The target is a cystatin from the mosquito tribe Aedini: MDGQPITGGVHPTENLNAEHHDFIKAALNETGTHAGRKYKVLRSSQQVVAGMKYTFYIVFEDDESGQEYKITAWSRPWLQDKGEALKLTFDKHEPK
The binder is a nanobody, numbered, like the target, straight along its chain, and this is its starting sequence: QVQLAESGGGLVQAGGSLRLSCAASGRTSSLYFMGWFRQAPGKERDFVAGIVVNNGNTYYADSVKGRFTITRDNYKNTLYLQMDSLKPEDTAVYYCKGLVPLRSWVNLRNVWGQGTLVTVSS

In silico complex, binder last:
């Protein structure tokens, strides 16, 4: 069973807001090697949990191979004073 | 420029109820999150309950689940905390907190109210 219907299908890339892009940029900055690279979001999803978890699948516009990357962001704003308000991941995405 | 003002604290016997209010003023459209924290003497401020403004999702500390209810009046920009079944360990100064984005949604600024004292006697 795949993920929730609110993934990819309910968040067209042009409808992502500034918050979503700030999460993606922050994840790229944490890599140290992909900071500031131009990207396109292919699909995204979100899930209400303890906080909100976002998943973004992106490609870099300067990479004609079409290599996909997976970014996750877990937002729990009430943990800001503990430095845990946002947890980000960045991984190469290999199709099965 | 968001200011927060709490009210509704007081002395109540164990098992009783109180309702706290936090009125937000100024550039309230910039609020991302509003919540309640509490601080007993000699302790750190602990999270009690909060609302993410944009989606209305609420979150509670385990110690208050089922007893406290957080709500927000979107028109009045006022946050409420209904506190039922109060216990002496709920005695604390209760602070309203807001989070406002600085330059991005990953960089948030705290705005605190001045606090309101809740004393629960047995």
């Amino acid at each position: 069973m795949d993920g929730q219907p609110i993934t990819g299908g309910v968040h067209p890339t042009e409808n992502l807001n500034a918050e979503h892009h700030d999460f993606i940029k922050a994840a790229l900055n944490e890599t140290g090697t992909h900071a500031g690279r131009k990207y396109k979001v292919l699909r995204s999803s979100q899930q209400v949990v303890a906080g909100m978890k976002y998943t973004f699948y992106i490609v870099f516009e300067d990479d004609e191979s079409g290599q996909e990357y997976k970014i996750t962001a877990w937002s729990r704003p009430w943990l800001q004073d503990k430095g845990e308000a946002l947890k980000l991941t960045f991984d190469k995405h290999e199709p099965k | 420029q968001v200011q927060l003002a709490e009210s509704g604290g007081g002395l109540v016997q164990a098992g009783g109820s109180l309702r706290l209010s936090c009125a937000a003023s100024g550039r309230t459209s910039s609020l991302y999150f509003m919540g309640w924290f509490r601080q007993a003497p000699g302790k750190e401020r602990d999270f009690v309950a909060g609302i993410v403004v944009n989606n209305g999702n609420t979150y509670y500390a385990d110690s208050v689940k089922g007893r406290f209810t957080i709500t927000r009046d979107n028109y009045k920009n006022t946050l409420y905390l209904q506190m039922d079944s109060l216990k002496p360990e709920d005695t604390a100064v209760y602070y309203c907190k807001g989070l406002v984005p600085l330059r991005s949604w990953v960089n948030l600024r705290n705005v605190w109210g001045q606090g309101t004292l809740v004393t629960v006697s047995s």

Every structure described here is a model, and every binding outcome is a prediction scored from such models; nothing has been measured.

### Mutant 1: Y59D

Which direction does the predicted affinity for the target move with Y59D? Downward, by a plain margin, so the parent sequence stays as it was. Tyr59 sits in CDR2. In the parent sequence its side chain hydrogen-bonds to the backbone of the target's Gly51 and rests against the target's Gly51 and Trp78. With Asp59 the model does not settle on a placement that can be trusted, so the new contacts cannot be read. One plausible reason for the drop is that aspartate is smaller and has no aromatic ring to lay against the target's Trp78.

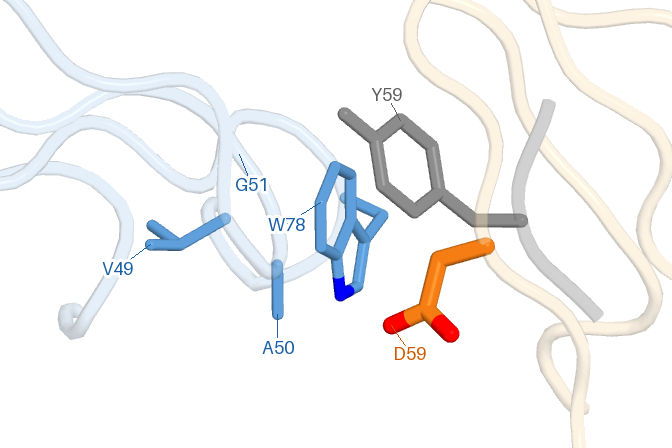
Close-up of Y59D, with the old side chain in gray, the new one in orange and the target's Val49, Ala50, Gly51 and Trp78 in blue. Only one of the repeated predictions is pictured each time, with dashes for its possible hydrogen bonds; the text counts only contacts that most of the models share.

### Mutant 2: Y32L with F33Y

If the binder carried Y32L and F33Y together, would its predicted binding to the target get stronger? No, it would weaken instead, and by a large margin. The parent sequence is kept. Both residues are in CDR1. Tyr32 hydrogen-bonds to the target's Glu19 and lies against Glu19 and Pro77, while its neighbor Phe33 covers the target's Pro77 and Trp78. The mutant has no reliable modelled placement, so what replaces these contacts is unknown. Leucine cannot form the side-chain hydrogen bond that tyrosine makes, which may contribute. Still, the two substitutions arrive together, and this mutant cannot say how much of the loss belongs to either.

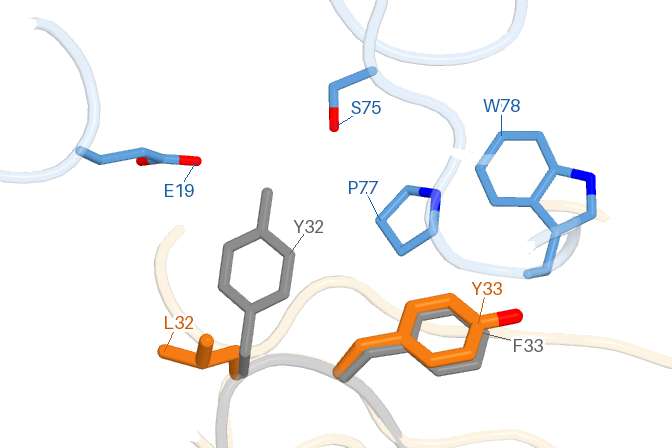
Close-up of Y32L and F33Y, laid onto the earlier design's pose, with the target's Glu19, Ser75, Pro77 and Trp78.

### Mutant 3: W105K

What does W105K do to the predicted affinity for the target? It lowers it plainly, and the parent sequence carries on unchanged. Trp105 belongs to CDR3. Its side chain spreads over the target's Ala18, Glu19 and Asp22, and its backbone hydrogen-bonds to Asp22. A lysine might look attractive here, since a positive charge would sit near two acidic target residues. The prediction does not reward it, and the modelled pose is too uncertain to show where Lys105 goes. The likeliest explanation is that the possible charge attraction does not make up for losing a broad aromatic side chain.

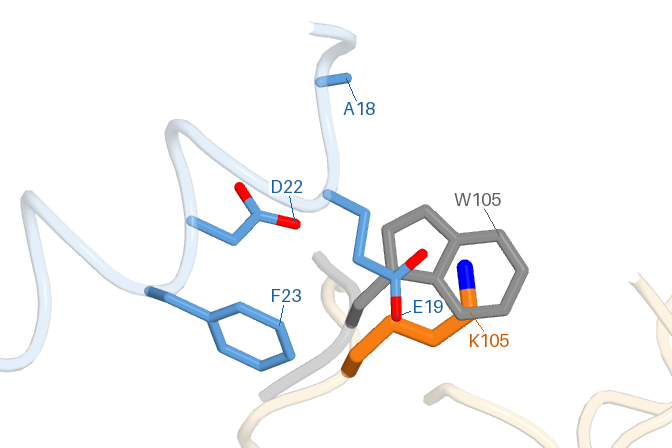
Close-up of W105K, with the target's Ala18, Glu19, Asp22 and Phe23.

### Mutant 4: Y32L with V106N

Where does the mutant with Y32L and V106N stand relative to the parent sequence in predicted binding? Far behind it, so neither substitution is kept. Tyr32, in CDR1, brings the hydrogen bond to the target's Glu19 and the contact with Pro77. Val106, in CDR3, touches the target's Asp22, Phe23 and Leu86. No dependable pose emerges for the pair, so the replacement contacts stay unknown. Asparagine is polar where valine is greasy, which may fit poorly beside the target's Phe23 and Leu86. That remains a guess, because Y32L is present too and the effects cannot be separated.

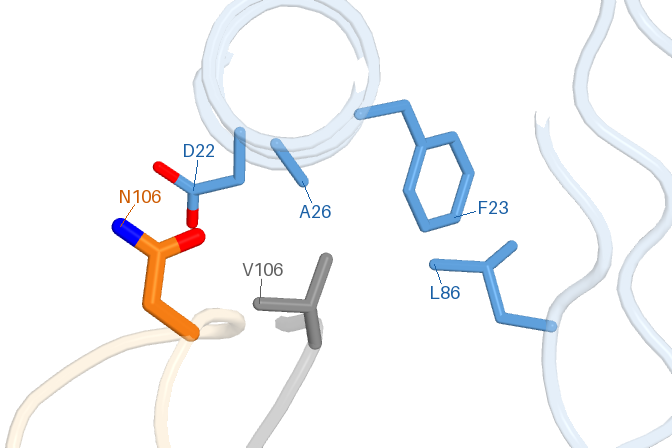
Close-up of V106N, laid onto the earlier design's pose, with the target's Asp22, Phe23, Ala26 and Leu86.

### Mutant 5: Y59R

Is Y59R a neutral change as far as predicted binding goes? No, it's detrimental, by a plain margin, and Tyr59 stays in the parent sequence. This is the CDR2 position that hydrogen-bonds to the backbone of the target's Gly51 and rests against Gly51 and Trp78. The model gives no trustworthy position for Arg59. The comparison with Y59D is useful: aspartate is negative and arginine positive, yet each alone is predicted to do worse than tyrosine. The sign of the charge is therefore unlikely to be the whole story. What both lack is the aromatic ring, and its loss may matter in this version of the binder.

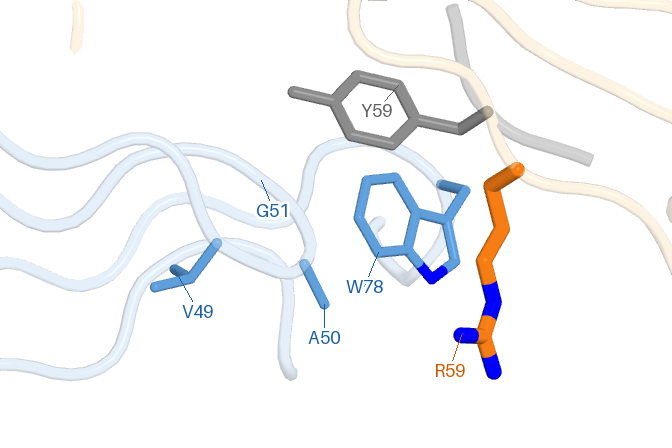
Close-up of Y59R, with the target's Val49, Ala50, Gly51 and Trp78.

### Mutant 6: Y59H with S104Y

What do Y59H and S104Y together do to the predicted strength of the complex? They weaken it greatly, and the parent sequence remains in place. At position 59, tyrosine's contacts with the target's Gly51 and Trp78 are at stake. At position 104, in CDR3, the small Ser104 only grazes the target's Asp22, so a tyrosine there adds a great deal of bulk. Neither new side chain can be placed with confidence. Crowding from Tyr104 is one possible cause and the change at position 59 is another; the pair does not tell them apart.

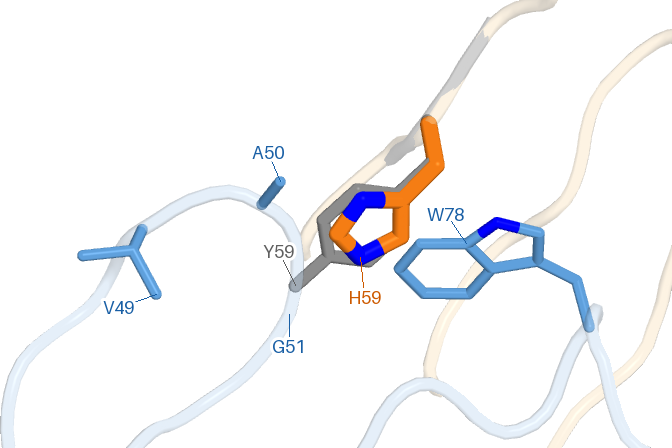
Close-up of Y59H, laid onto the earlier design's pose, with the target's Val49, Ala50, Gly51 and Trp78.

### Mutant 7: L99I

Which direction does the predicted affinity move with L99I? Downward, plainly, so Leu99 is retained. This CDR3 residue rests against the target's Pro77 and Gln80. Isoleucine is just as greasy and has the same number of atoms, differing only in where its side chain branches. The modelled pose of the mutant is not firm enough to show what happens to the contacts. Since size and polarity hardly change, the inference is that the shape of the side chain matters at this spot.

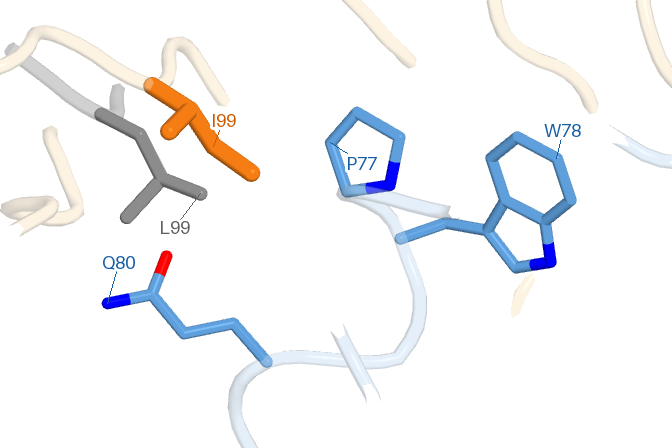
Close-up of L99I, with the target's Pro77, Trp78 and Gln80.

### Mutant 8: F33L

If the binder carried F33L, would its predicted binding to the target get stronger? No, it would weaken instead, and the drop is large. The parent sequence keeps Phe33. In CDR1, Phe33 lies over the target's Pro77 and Trp78. Leucine is still hydrophobic but has no ring, and no confident placement is available for it. Because this substitution is made alone, the predicted loss can be assigned to position 33. A flat aromatic side chain probably suits the target's Trp78 and Pro77 better than a branched aliphatic one.

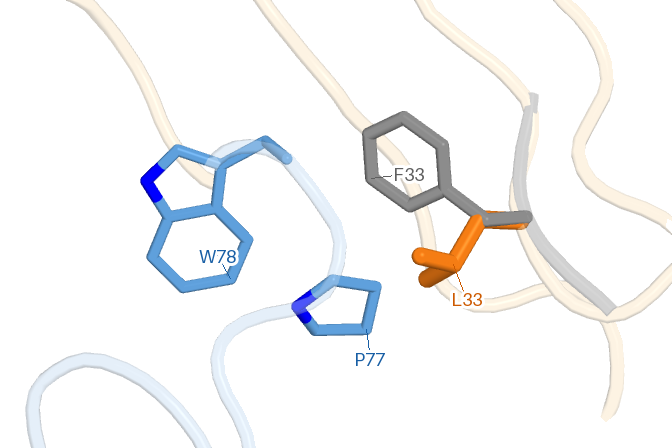
Close-up of F33L, laid onto the earlier design's pose, with the target's Pro77 and Trp78.

### Mutant 9: V106A

What does V106A do to the predicted affinity for the target? It raises it by a plain margin, and Ala106 is carried forward in the parent sequence. Val106, in CDR3, touches the target's Asp22, Phe23 and Leu86. Ala106 is smaller and keeps only the contact with Phe23. Fewer contacts do not explain a predicted gain. Perhaps the smaller side chain relieves some crowding, but the contacts do not show this directly.

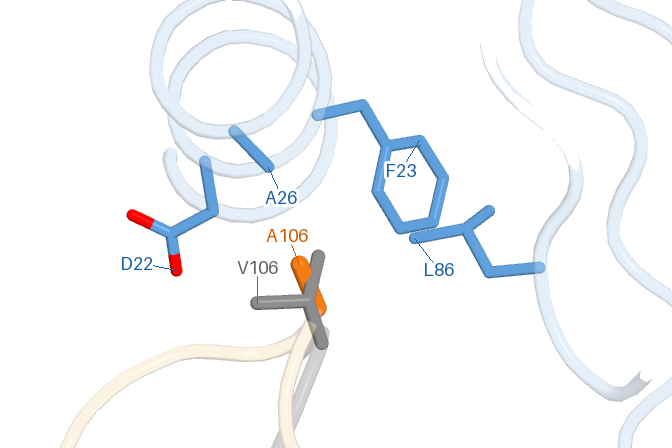
Close-up of V106A, with the target's Asp22, Phe23, Ala26 and Leu86.

### Mutant 10: W105Y

Where does the W105Y mutant stand relative to the parent sequence, which now carries Ala106, in predicted binding? Ahead of it, plainly, so Tyr105 joins Ala106 in the parent sequence. Tyr105 reproduces what Trp105 does: it covers the target's Ala18, Glu19 and Asp22, and its backbone keeps the hydrogen bond to Asp22. The one recorded difference is next door, where Ala106 no longer touches the target's Phe23. The listed contacts do not account for the gain. Tyrosine is a smaller aromatic residue with a polar hydroxyl, which may suit a patch containing two acidic residues.

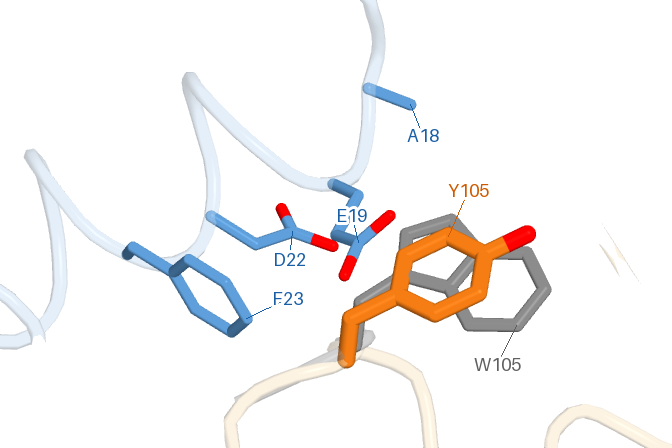
Close-up of W105Y, with the target's Ala18, Glu19, Asp22 and Phe23.

### Mutant 11: S104H

Is S104H a neutral change as far as predicted binding goes? No, it's detrimental, by a plain margin, and Ser104 stays. In CDR3, Ser104 makes only slight contact with the target's Asp22. His104 leans on that same residue more fully, yet the prediction falls. The contacts do not explain why. The lesson is a modest one: filling space beside the target's Asp22 is not enough in itself to improve the predicted binding.

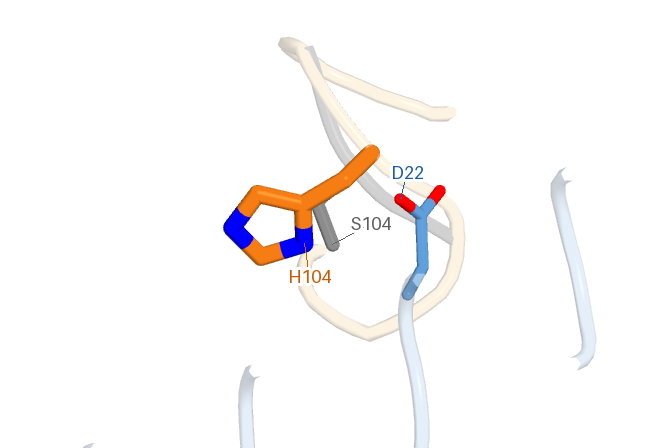
Close-up of S104H, with the target's Asp22.

### Mutant 12: G56L

What does G56L do to the predicted strength of the complex? Nothing notable, so the parent sequence is left alone. Gly56 is in CDR2 and has no steady contact with the target. Leu56, though much larger and hydrophobic, does not gain one either. The flat outcome fits a position that stays out of the modelled interface whichever of these two residues it holds.

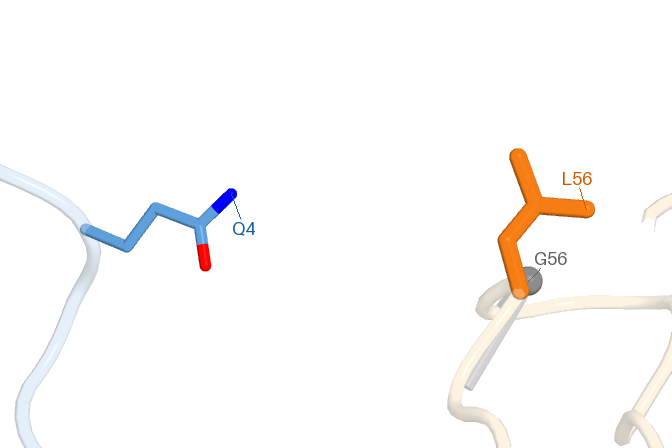
Close-up of G56L, with the target's Gln4.

### Mutant 13: L108I

Which direction does the predicted affinity move with L108I? Downward, and a long way, so Leu108 is kept. This CDR3 residue hydrogen-bonds to the target's Gln80 through its backbone. Ile108 preserves that bond, and its side chain also comes to rest against Gln80. Elsewhere, the binder's Tyr32 gains a hydrogen bond to the target's Ser75. On paper the mutant has more contacts than the parent sequence, so the contacts do not explain the large predicted loss.

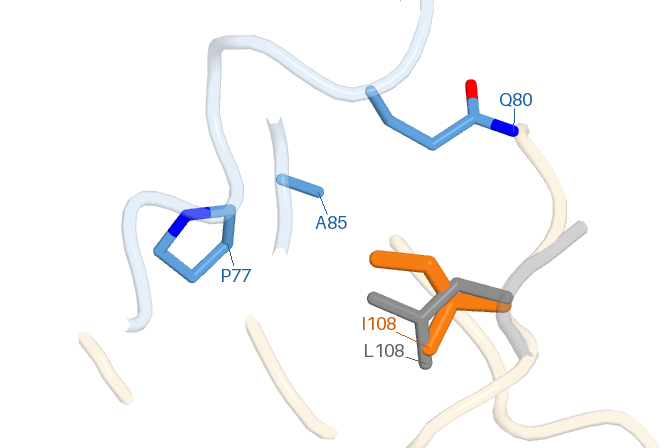
Close-up of L108I, with the target's Pro77, Gln80 and Ala85.

### Mutant 14: L99F

If the binder carried L99F, would its predicted binding to the target get stronger? No, it would weaken instead, by a plain margin, and Leu99 remains. Phe99 still lies against the target's Pro77 and Gln80, just as leucine does. The changes are around it: the binder's Tyr32 loses its contact with the target's Pro77, and Asn110 loses its hydrogen bond to Asp81, while Leu108 gains contact with Pro77. A reasonable inference is that the bulkier ring disturbs its neighbors more than it helps.

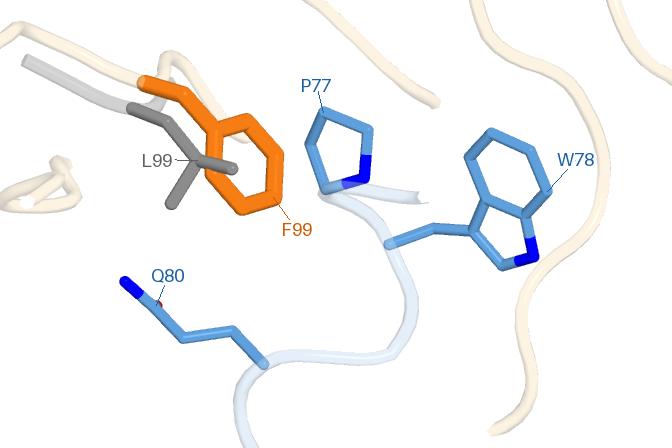
Close-up of L99F, with the target's Pro77, Trp78 and Gln80.

### Mutant 15: L99R

What does L99R do to the predicted affinity for the target? It lowers it, by a large margin, and the parent sequence again keeps Leu99. The contacts at stake are those with the target's Pro77 and Gln80. Arg99 has no dependable modelled position, so its own contacts are unknown. A long, charged side chain is probably a poor substitute for a compact greasy one against the target's Pro77. Isoleucine and phenylalanine, both uncharged, also fall short here, though by less.

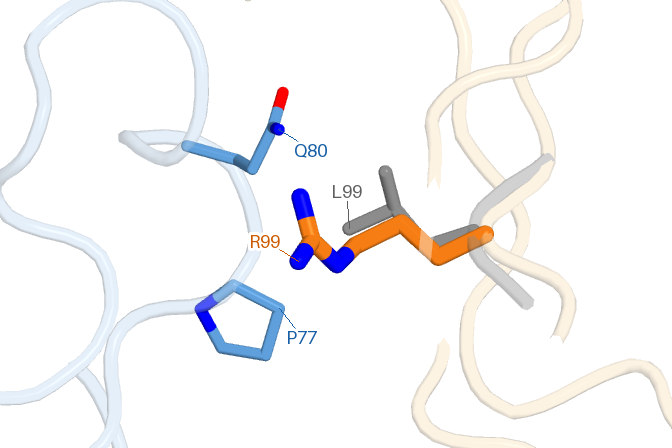
Close-up of L99R, laid onto the earlier design's pose, with the target's Pro77 and Gln80.

### Mutant 16: N57E

Where does the N57E mutant stand relative to the parent sequence in predicted binding? Level with it, so Asn57 is kept. In CDR2, Asn57 has only a light touch on the target's Val48 and Met52. Glu57 settles more fully against Met52. That extra contact brings no predicted benefit, perhaps because a charged side chain gains little from lying beside a hydrophobic methionine.

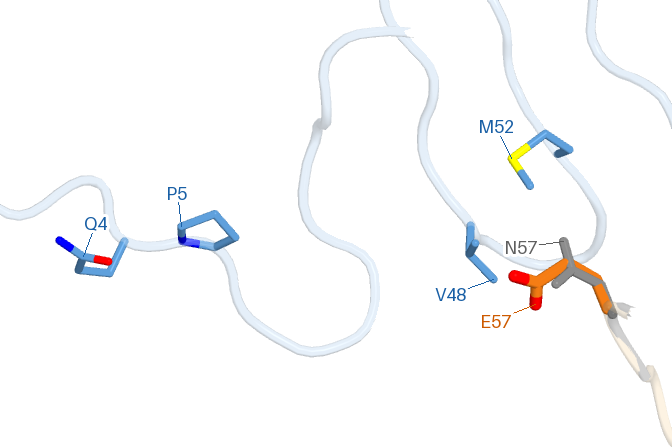
Close-up of N57E, with the target's Gln4, Pro5, Val48 and Met52.

### Mutant 17: Y59D with N110S

Is the pair Y59D and N110S a neutral change as far as predicted binding goes? No, it's beneficial, by a plain margin, and both substitutions enter the parent sequence beside Tyr105 and Ala106. Just before this change, Tyr59 rests against the target's Gly51 and Trp78. Asp59 keeps contact with Trp78, and its side chain hydrogen-bonds to the backbone of Gly51. In CDR3, Asn110 gives up hydrogen bonds to the target's Gln80 and Asp81, and Ser110 is left with a faint touch on Gln80.

Y59D alone is predicted to hurt the starting design, so this outcome depends on context. The background now has Tyr105 and Ala106, and N110S comes along as well. Nothing here isolates which of these makes the difference, or whether N110S would help by itself.

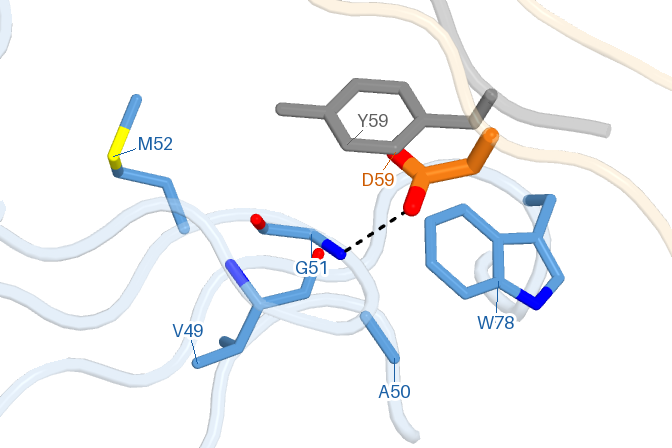
Close-up of Y59D, with the target's Val49, Ala50, Gly51, Met52 and Trp78.

### Mutant 18: Y105I

What does Y105I do to the predicted strength of the complex? It weakens it plainly, and Tyr105 stays. Tyr105 covers the target's Ala18, Glu19 and Asp22, with a backbone hydrogen bond to Asp22. Ile105 gives up that bond and the contacts with Ala18 and Glu19, touching Asp22 and Phe23 instead. Two hydrogen bonds appear elsewhere, from the binder's Tyr32 to the target's Ser75 and from Asn55 to Glu19, but they do not rescue the prediction. Isoleucine lacks both the ring and the polar group of tyrosine, which probably makes it less suited to this patch.

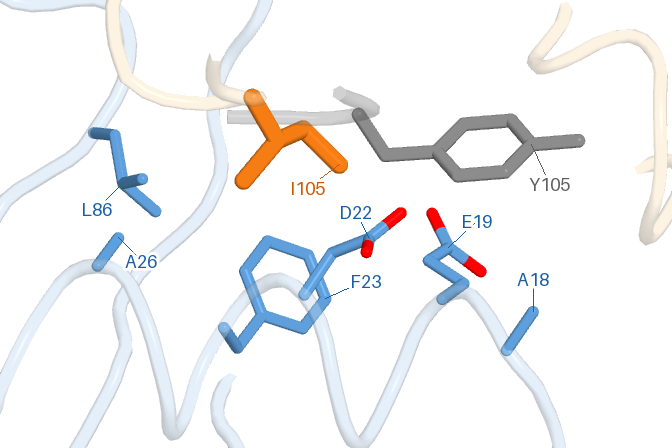
Close-up of Y105I, with the target's Ala18, Glu19, Asp22, Phe23, Ala26 and Leu86.

### Mutant 19: Y32F

Which direction does the predicted affinity move with Y32F? Downward, by a large margin, so the parent sequence keeps Tyr32. This CDR1 residue hydrogen-bonds to the target's Glu19 and rests against Glu19 and Pro77. Phenylalanine keeps the ring and removes only the hydroxyl, so it can no longer make that side-chain hydrogen bond. The mutant's pose is not reliable enough to show its other contacts. Even so, the substitution stands alone, and the natural inference is that the polar group on Tyr32 matters a great deal.

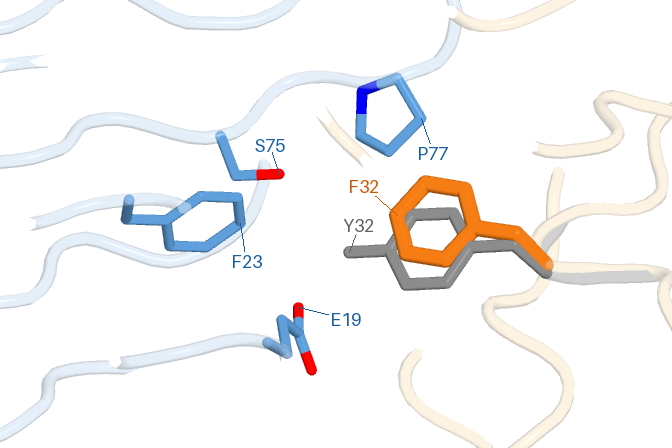
Close-up of Y32F, laid onto the earlier design's pose, with the target's Glu19, Phe23, Ser75 and Pro77.

### The final design

Which sequence stands best at the end? It is the starting nanobody with Y59D, W105Y, V106A and N110S, and it is predicted to bind far better than the start: QVQLAESGGGLVQAGGSLRLSCAASGRTSSLYFMGWFRQAPGKERDFVAGIVVNNGNTDYADSVKGRFTITRDNYKNTLYLQMDSLKPEDTAVYYCKGLVPLRSYANLRSVWGQGTLVTVSS

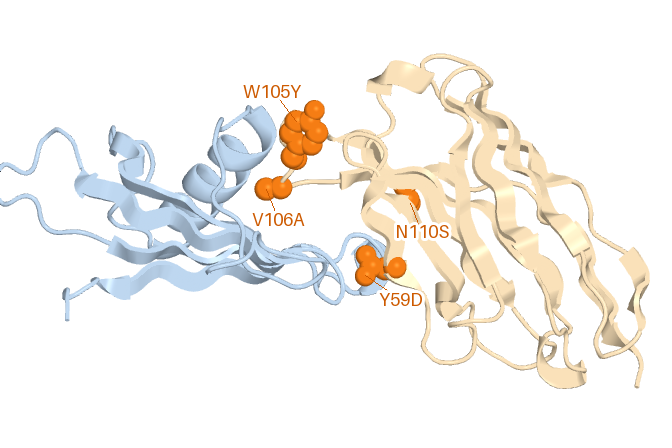
The whole final complex, with the target in pale blue, the binder in pale orange and the side chains that differ from the start as orange spheres.

### What the target wants

What do the predictions favor in a binder for this cystatin? They favor an aromatic surface over the target's Pro77 and Trp78. Phe33 supplies much of it, helped in the final model by Phe37 and Phe47 from the framework, and replacing Phe33 with leucine is predicted to be very costly. Beside it, position 32 wants a ring with a hydroxyl, able to hydrogen-bond to the target's Glu19; phenylalanine is not enough.

Position 105 favors an aromatic residue over the target's Ala18, Glu19 and Asp22. Tyrosine is predicted to be better than tryptophan, while lysine and isoleucine fall behind the aromatic residue each replaces. Next to it, a small alanine at 106 is preferred to valine. Against Pro77 and Gln80, position 99 favors leucine itself: isoleucine, phenylalanine and arginine all lose ground. Leu108 is also best left alone, although its contacts do not reveal why.

Position 59 calls for more caution. Aspartate is predicted to hurt in the starting design but belongs to a winning pair later, so its value, and that of Ser110, should be judged only in the final background. Positions 56 and 57 tolerate the substitutions tried without a predicted gain. What the predictions advise against is adding bulk at 104, where histidine alone does worse, and counting contacts as though more were always better.